Reshaping a nanobody against a ubiquitin Mut7-C domain-containing protein

The target, from a clostridial ubiquitin Mut7-C domain-containing protein: MKIGVEVNDFFKRYGSRVGKFELEIEKNTDVLTLLQKLNIPADKVGFVIVNQKKVDNTYIFSDNDSVYITPFATGG

The starting binder, a 119-residue nanobody: QVQLQESGGGLVQAGGSLRLSCAASGFTLSHYENGWYRQAPGKEREFVAAINTRGRTDYADSVKGRFTISRDNAKNTVYLQMNSLKPEDTAVYYCAADRVIDDIYYLYWGQGTQVTVSS

Predicted starting complex, target first:
């Protein structure tokens, strides 16, 4: 199945894929699996936003989900 | 009506300084995470600087030590002080504010201000 993904440019520092792209994923893929595939350290993520709603790490993607991954603003 | 309006862009010679302002209306800026991003022609928008609701800051490696983000809560305005400017800093600069309220993500962008650094 396909999802649209946008990864904040902040994550470039970790070698993550950043910017906007489409991604083919297996059914029953959850947020943590996606972060691992994109080389995004989960402890540096602020919000994972799906269709304008914040989700947690156990959320399982649906076909054509629109995903935005934000950084935690530093100092913490 | 919610708005972010950038100002302070312009043409400056390399080594010079500019101070960008982003004034918010219709909401309290300090209740949001605030950031500056930039986009050069033919390139994707990139992160520049952020300040969170507690006043903590972060910067892209390419601007660290040269740029400073700050916020004036009384004026509902976030600033980007840009020193030691390089031609590579030429871009449209956008401010942004984001927050989650009841699990709904809100993201506001300004319209951008042009910064041009000549050699």
């Amino acid at each position: 199945m396909k999802i649209g993904v946008e990864v904040n440019d902040f994550f470039k520092r970790y070698g993550s894929r950043v910017g906007k792209f489409e991604l083919e994923i297996e059914k029953n893929t959850d947020v943590l699996t996606l972060l691992q595939k994109l080389n995004i350290p989960a402890d540096k993520v602020g919000f994972v936003i799906v269709n304008q709603k914040k989700v947690d790490n156990t959320y399982i993607f649906s076909d054509n989900d629109s995903v935005y991954i934000t950084p935690f603003a530093t100092g913490g | 009506q919610v708005q972010l309006q950038e100002s302070g862009g312009g043409l400056v010679q390399a080594g010079g300084s500019l101070r960008l302002s982003c004034a918010a209306s219709g909401f309290t800026l300090s209740h949001y995470e605030n950031g500056w991003y930039r986009q050069a022609p033919g390139k994707e928008r990139e992160f520049v600087a952020a300040i969170n609701t507690r006043g903590r800051t972060d910067y892209a490696d390419s601007v660290k030590g040269r740029f400073t983000i700050s916020r004036d809560n009384a004026k509902n305005t976030v600033y980007l002080q840009m020193n030691s400017l390089k031609p590579e800093d030429t871009a449209v600069y956008y401010c942004a504010a984001d927050r989650v309220i009841d699990d709904i993500y809100y993201l506001y962008w300004g319209q951008g201000t042009q910064v041009t650094v000549s050699s």

Numbering runs sequentially along each chain. The binder's CDR3 loop pairs its backbone with target Gln52 and Lys54 and covers a strand surface formed by target Phe47, Ile49, Tyr68 and Thr70. Its framework and CDR2 meet a target helix bearing Asp9, Phe10 and Arg13. All structures and binding effects here, however plausible, are predictions rather than measurements. Each candidate derives from the best design so far, called the parent.

After N52R+Y59R+Y105V, the binder likely binds more loosely. No reliable pose emerges. In the parent, binder Tyr105 lies across target Phe47, Ile49, Tyr68 and Thr70, a surface that valine may be too small to cover.

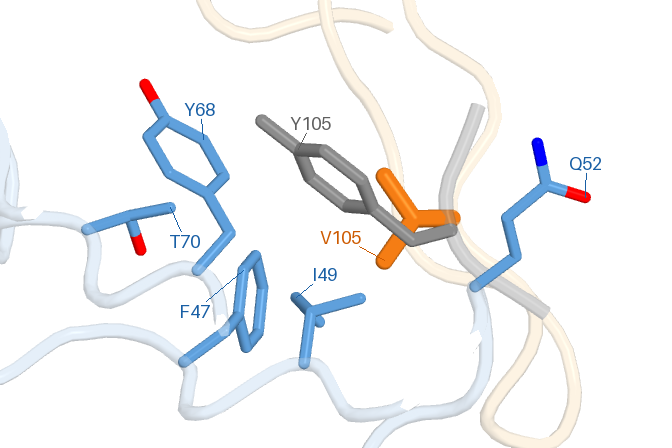
Y105V is overlaid on the parent's pose near target Phe47, Ile49 and Tyr68, with the old side chain gray, the new one orange and target residues blue. Here and below, any dashes link polar atoms that lie close in one sampled model; the text counts only contacts that most of the models share.

For R56Q+Y59Q+D103T, the predicted verdict is strongly unfavorable. The candidate cannot be placed with confidence. Binder Tyr59 and Asp103 make backbone hydrogen bonds with target Arg13 and Lys54 in the parent, but other residues could also make these, so the cause is unclear.

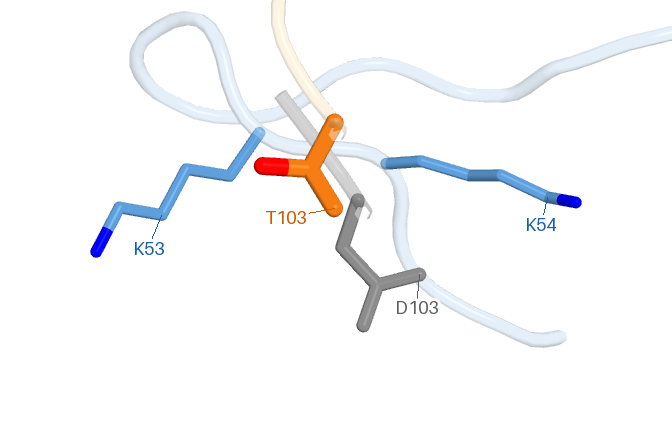
D103T is shown beside target Lys53 and Lys54.

Next to the parent, E33R+I104Y+Y105N is predicted to bind far worse. Its pose is uncertain. Small, polar asparagine probably substitutes poorly for the ring of binder Tyr105, although the replacement of Ile104, which rests against target Lys53, may also contribute.

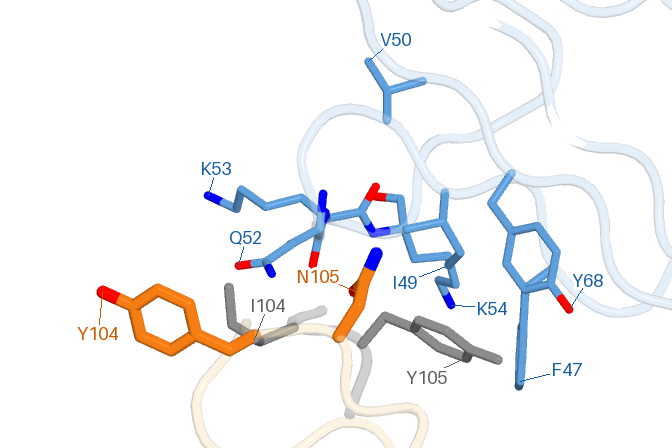
I104Y+Y105N is overlaid on the parent's pose near target Ile49, Lys53 and Tyr68.

The expected consequence of T53S+D58E+Y105L is greatly weakened binding. The replacements alter both the binder's salt-bridge partner for target Arg13 and its ring on the strand surface. Without a dependable pose, neither can be singled out.

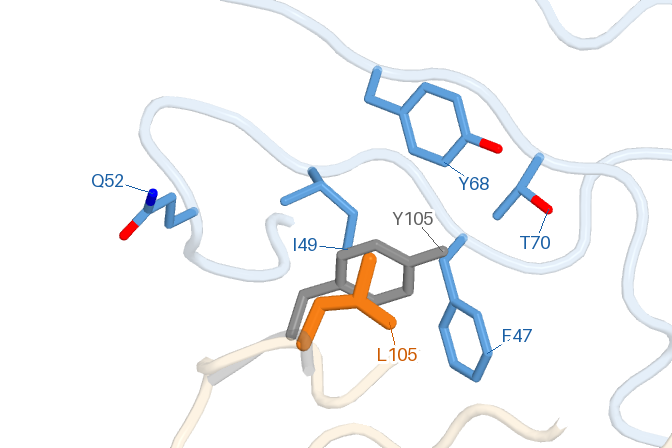
Y105L is shown with target Phe47, Ile49, Tyr68 and Thr70.

After R56Q+I104L+Y105F, the binder likely binds much more loosely. No convincing complex forms in the model. Leucine remains hydrophobic, phenylalanine remains aromatic, and binder Arg56 only grazes the target in the parent, so the old contacts do not explain so large a loss.

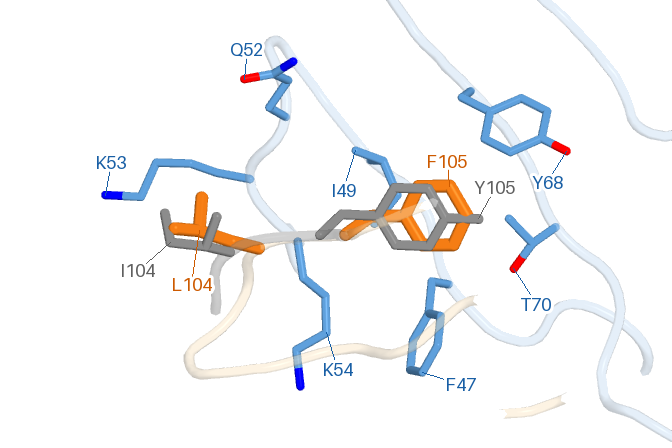
I104L+Y105F is overlaid on the parent's pose near target Ile49, Lys53 and Tyr68.

For N34V+D58E+Y105F, the computed verdict is strongly unfavorable. The pose is again unresolved. Binder position 105 loses only a hydroxyl, and its effect cannot be separated from those of the accompanying replacements.

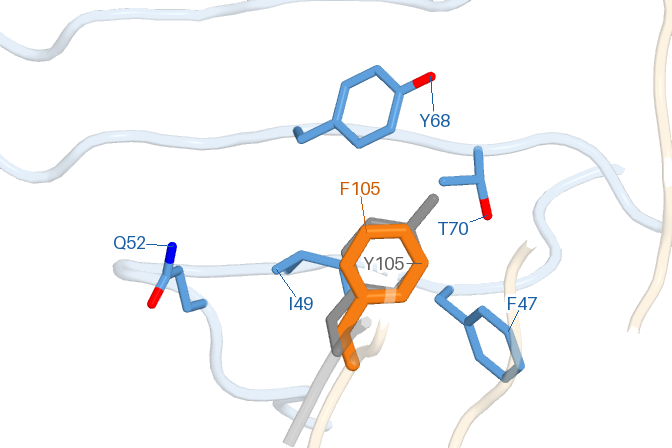
Y105F is overlaid on the parent's pose near target Ile49, Gln52 and Tyr68.

Compared with the parent, N34T+D58E+D98E is predicted to bind better, and it becomes the new parent. Binder Glu58 lies against target Phe10 in place of the Arg13 salt bridge, Glu98 just reaches the area around target Tyr68 and Thr70, and Thr34 makes no lasting contact. Elsewhere, binder Glu33 and Phe47 settle against target Phe72, and binder Asp103 gains a salt bridge to target Lys54, while binder Tyr105 leaves target Phe47. The benefit may come from this broad adjustment.

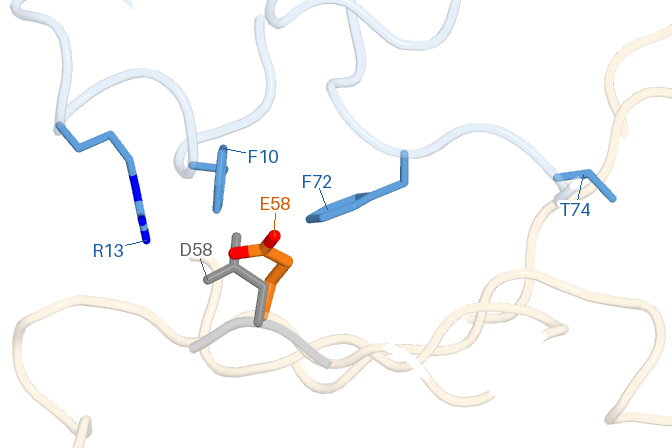
D58E is shown with target Phe10, Arg13 and Phe72.

The modelled consequence of Y105F+L107R is greatly strengthened binding, and both replacements carry forward. Whereas binder Leu107 makes no consistent contact, Arg107 forms a salt bridge with target Glu6 and lies against target Tyr68. Its long, positively charged side chain suits an acid neighboring an aromatic ring. Binder Glu98 now hydrogen-bonds to that tyrosine, binder Arg45 pairs with target Asp9, and close approaches between like charges disappear. Phe105 keeps the contacts of Tyr105, so Arg107 is the likelier contributor, though it is not tested alone.

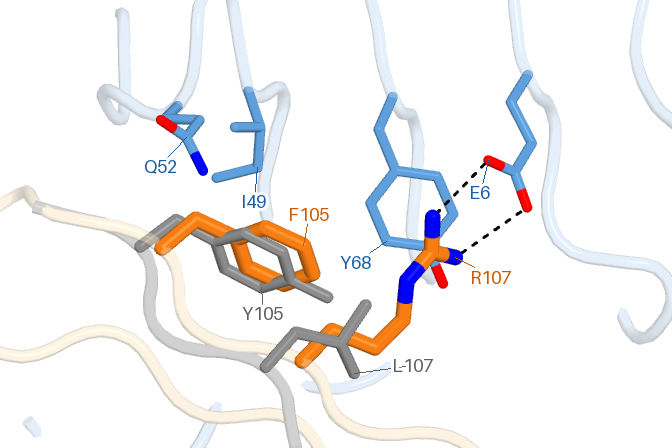
Y105F+L107R is shown with target Glu6, Ile49, Gln52 and Tyr68.

After A50F+E98N+R107S, the binder likely binds far more loosely. The shorter, neutral Asn98 and Ser107 give up the hydrogen bonds to target Tyr68 and Thr70 and the salt bridge to target Glu6, which plausibly explains the decline. Binder Phe50 touches target Phe72, as alanine does.

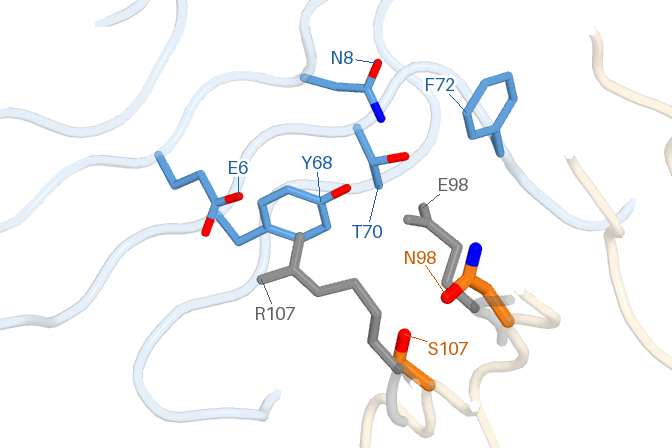
E98N+R107S is shown with target Glu6, Tyr68 and Thr70.

For E33V+A50L+D103W, the predicted verdict is strongly unfavorable. Binder Trp103 retains the backbone hydrogen bond with target Lys54 but loses aspartate's salt bridge and packing, suggesting that the negative charge matters. Binder Val33 also draws back from target Phe72 and Thr74, while Leu50 stays against Phe72.

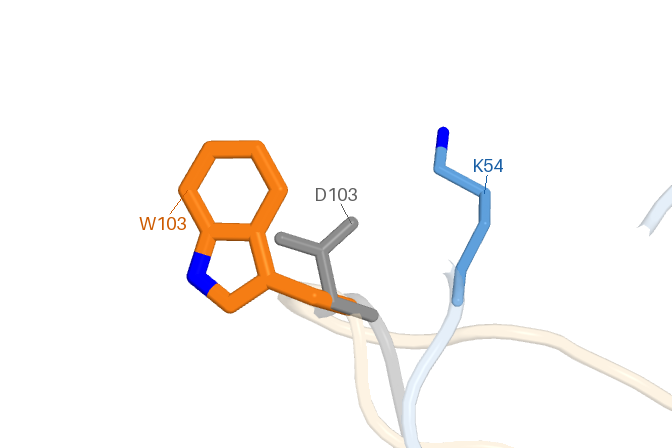
D103W is shown beside target Lys54.

Next to the parent, E98D+I104R is expected to bind far worse. No trustworthy pose is available. The shorter aspartate may fail to reach target Tyr68 and Thr70, and arginine would put a positive charge where binder Ile104 meets the positive target Lys53.

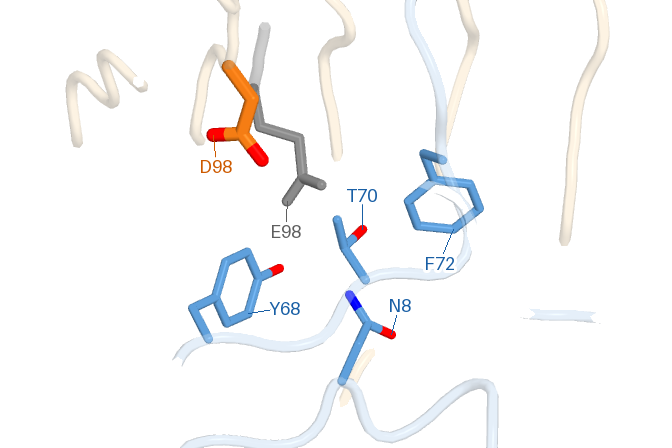
E98D is shown with target Asn8, Tyr68, Thr70 and Phe72.

The computed consequence of E33V+V100I+I104Q is roughly preserved binding, and the parent stays. Binder Val33 here keeps contact with target Phe72 and Thr74, and Ile100 adds contact with target Ile49. Binder Gln104 trades packing against target Lys53 for packing and a hydrogen bond at target Gln52. These positions appear to tolerate some variation, although gains and losses could cancel.

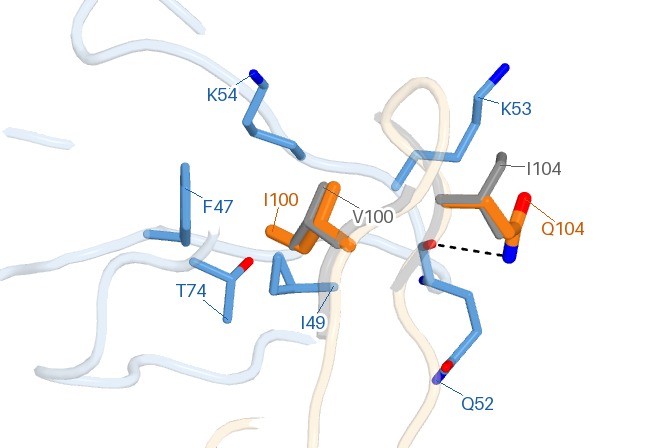
V100I+I104Q is shown with target Phe47, Ile49, Gln52 and Lys53.

After E33N+E58D+R99W, the binder likely binds much more loosely. In the current parent, binder Glu58 does form a salt bridge with target Arg13, which the shorter Asp58 lacks. Binder Trp99 only brushes target Thr74, and binder Arg45 loses its bridges to target Glu6 and Asp9. A new hydrogen bond from Asn33 to the backbone of target Ala73 apparently cannot compensate.

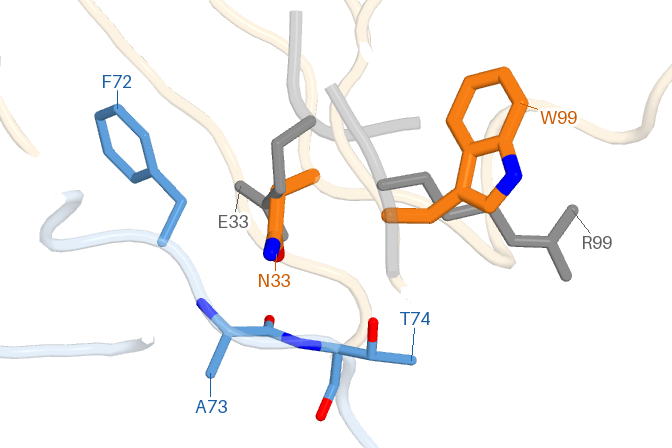
E33N+R99W is shown with target Phe72, Ala73 and Thr74.

For H31Y+R99Y+V100M, the modelled verdict is strongly unfavorable. Binder Tyr99 loses arginine's contact with target Thr74. Met100 keeps valine's partners, but packing elsewhere in CDR3 against target Gln52 and Lys54 is lost. An aromatic ring may fit position 99 less well than a flexible chain, though these modest changes explain the result only partly.

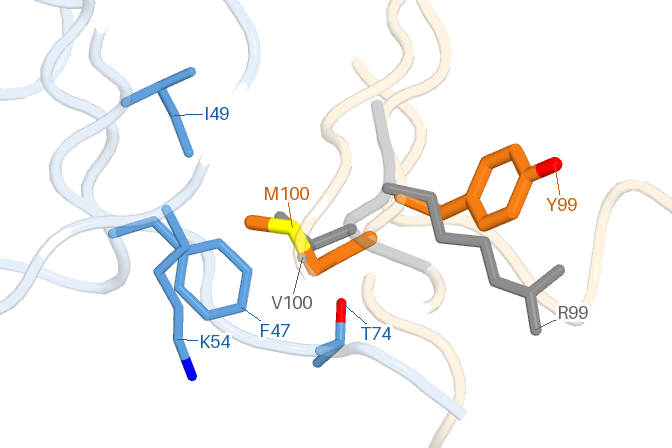
R99Y+V100M is shown with target Phe47, Lys54 and Thr74.

Compared with the parent, E33R+R99Q+R107Q is predicted to bind far worse. Neutral Gln107 cannot form the salt bridge with target Glu6, binder Glu98 releases target Tyr68, and Gln99 leaves target Thr74. These losses probably outweigh the new hydrogen bond from binder Arg33 to the backbone of target Pro71.

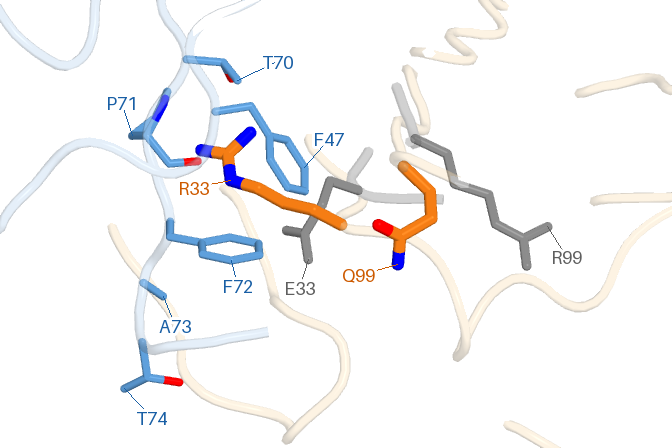
E33R+R99Q is shown with target Phe47, Pro71, Phe72 and Thr74.

The expected consequence of E33T+N52D+G55D is strengthened binding, and all three replacements are kept. Binder Thr33 stays against target Phe72 and hydrogen-bonds to target Thr74, a mixed setting that suits its methyl and hydroxyl groups. Binder Val100 gains backbone hydrogen bonds with target Thr74 and Gly76, although it and Asp103 lose packing against target Lys54. Neither new aspartate makes a persistent contact, but indirect contributions remain possible.

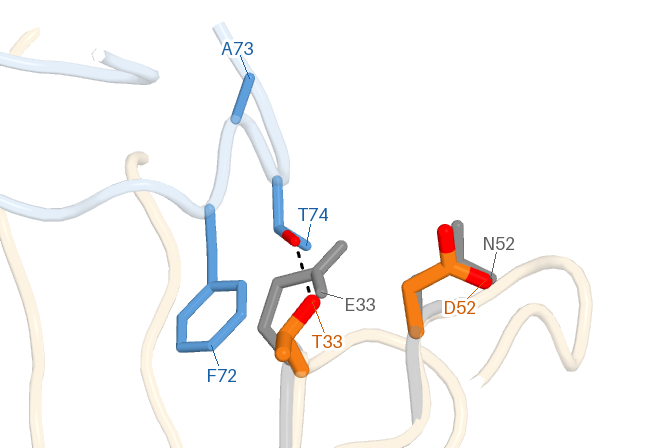
E33T+N52D is shown with target Phe72, Ala73 and Thr74.

This candidate is the best overall and is predicted to bind far better than the starting nanobody. It carries E33T+N34T+N52D+G55D+D58E+D98E+Y105F+L107R.

Its sequence is: QVQLQESGGGLVQAGGSLRLSCAASGFTLSHYTTGWYRQAPGKEREFVAAIDTRDRTEYADSVKGRFTISRDNAKNTVYLQMNSLKPEDTAVYYCAAERVIDDIFYRYWGQGTQVTVSS

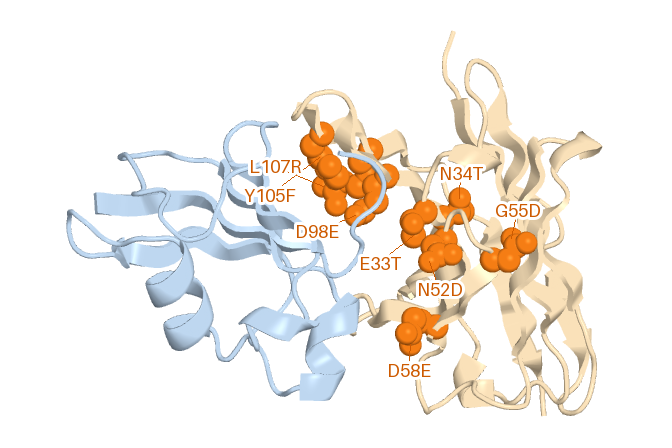
The final complex shows the target in pale blue and the binder in pale orange, with side chains that differ from the start as orange spheres.

The predictions favor a binder that surrounds hydrophobic contacts with well-matched charges. In CDR3, this means an aromatic residue at 105 against target Ile49 and Tyr68, and valine or isoleucine at 100 against target Phe47. Around them, binder Glu98 reaches target Tyr68 and Thr70, Arg107 pairs with target Glu6, Asp103 pairs with target Lys54, and Arg99 lies along target Thr74. Outside CDR3, the favored design places binder Thr33, Phe47 and Ala50 around target Phe72, Glu58 beside target Arg13, and Arg45 beside target Glu6 and Asp9.

The predictions disfavor combinations that remove the ring at binder position 105, shorten Glu98, neutralize Asp103 or Arg107, or replace Arg99. Because every candidate changes several residues, these preferences are inferences, and they may depend on context: D58E and Y105F each appear in poorer candidates before joining the best design.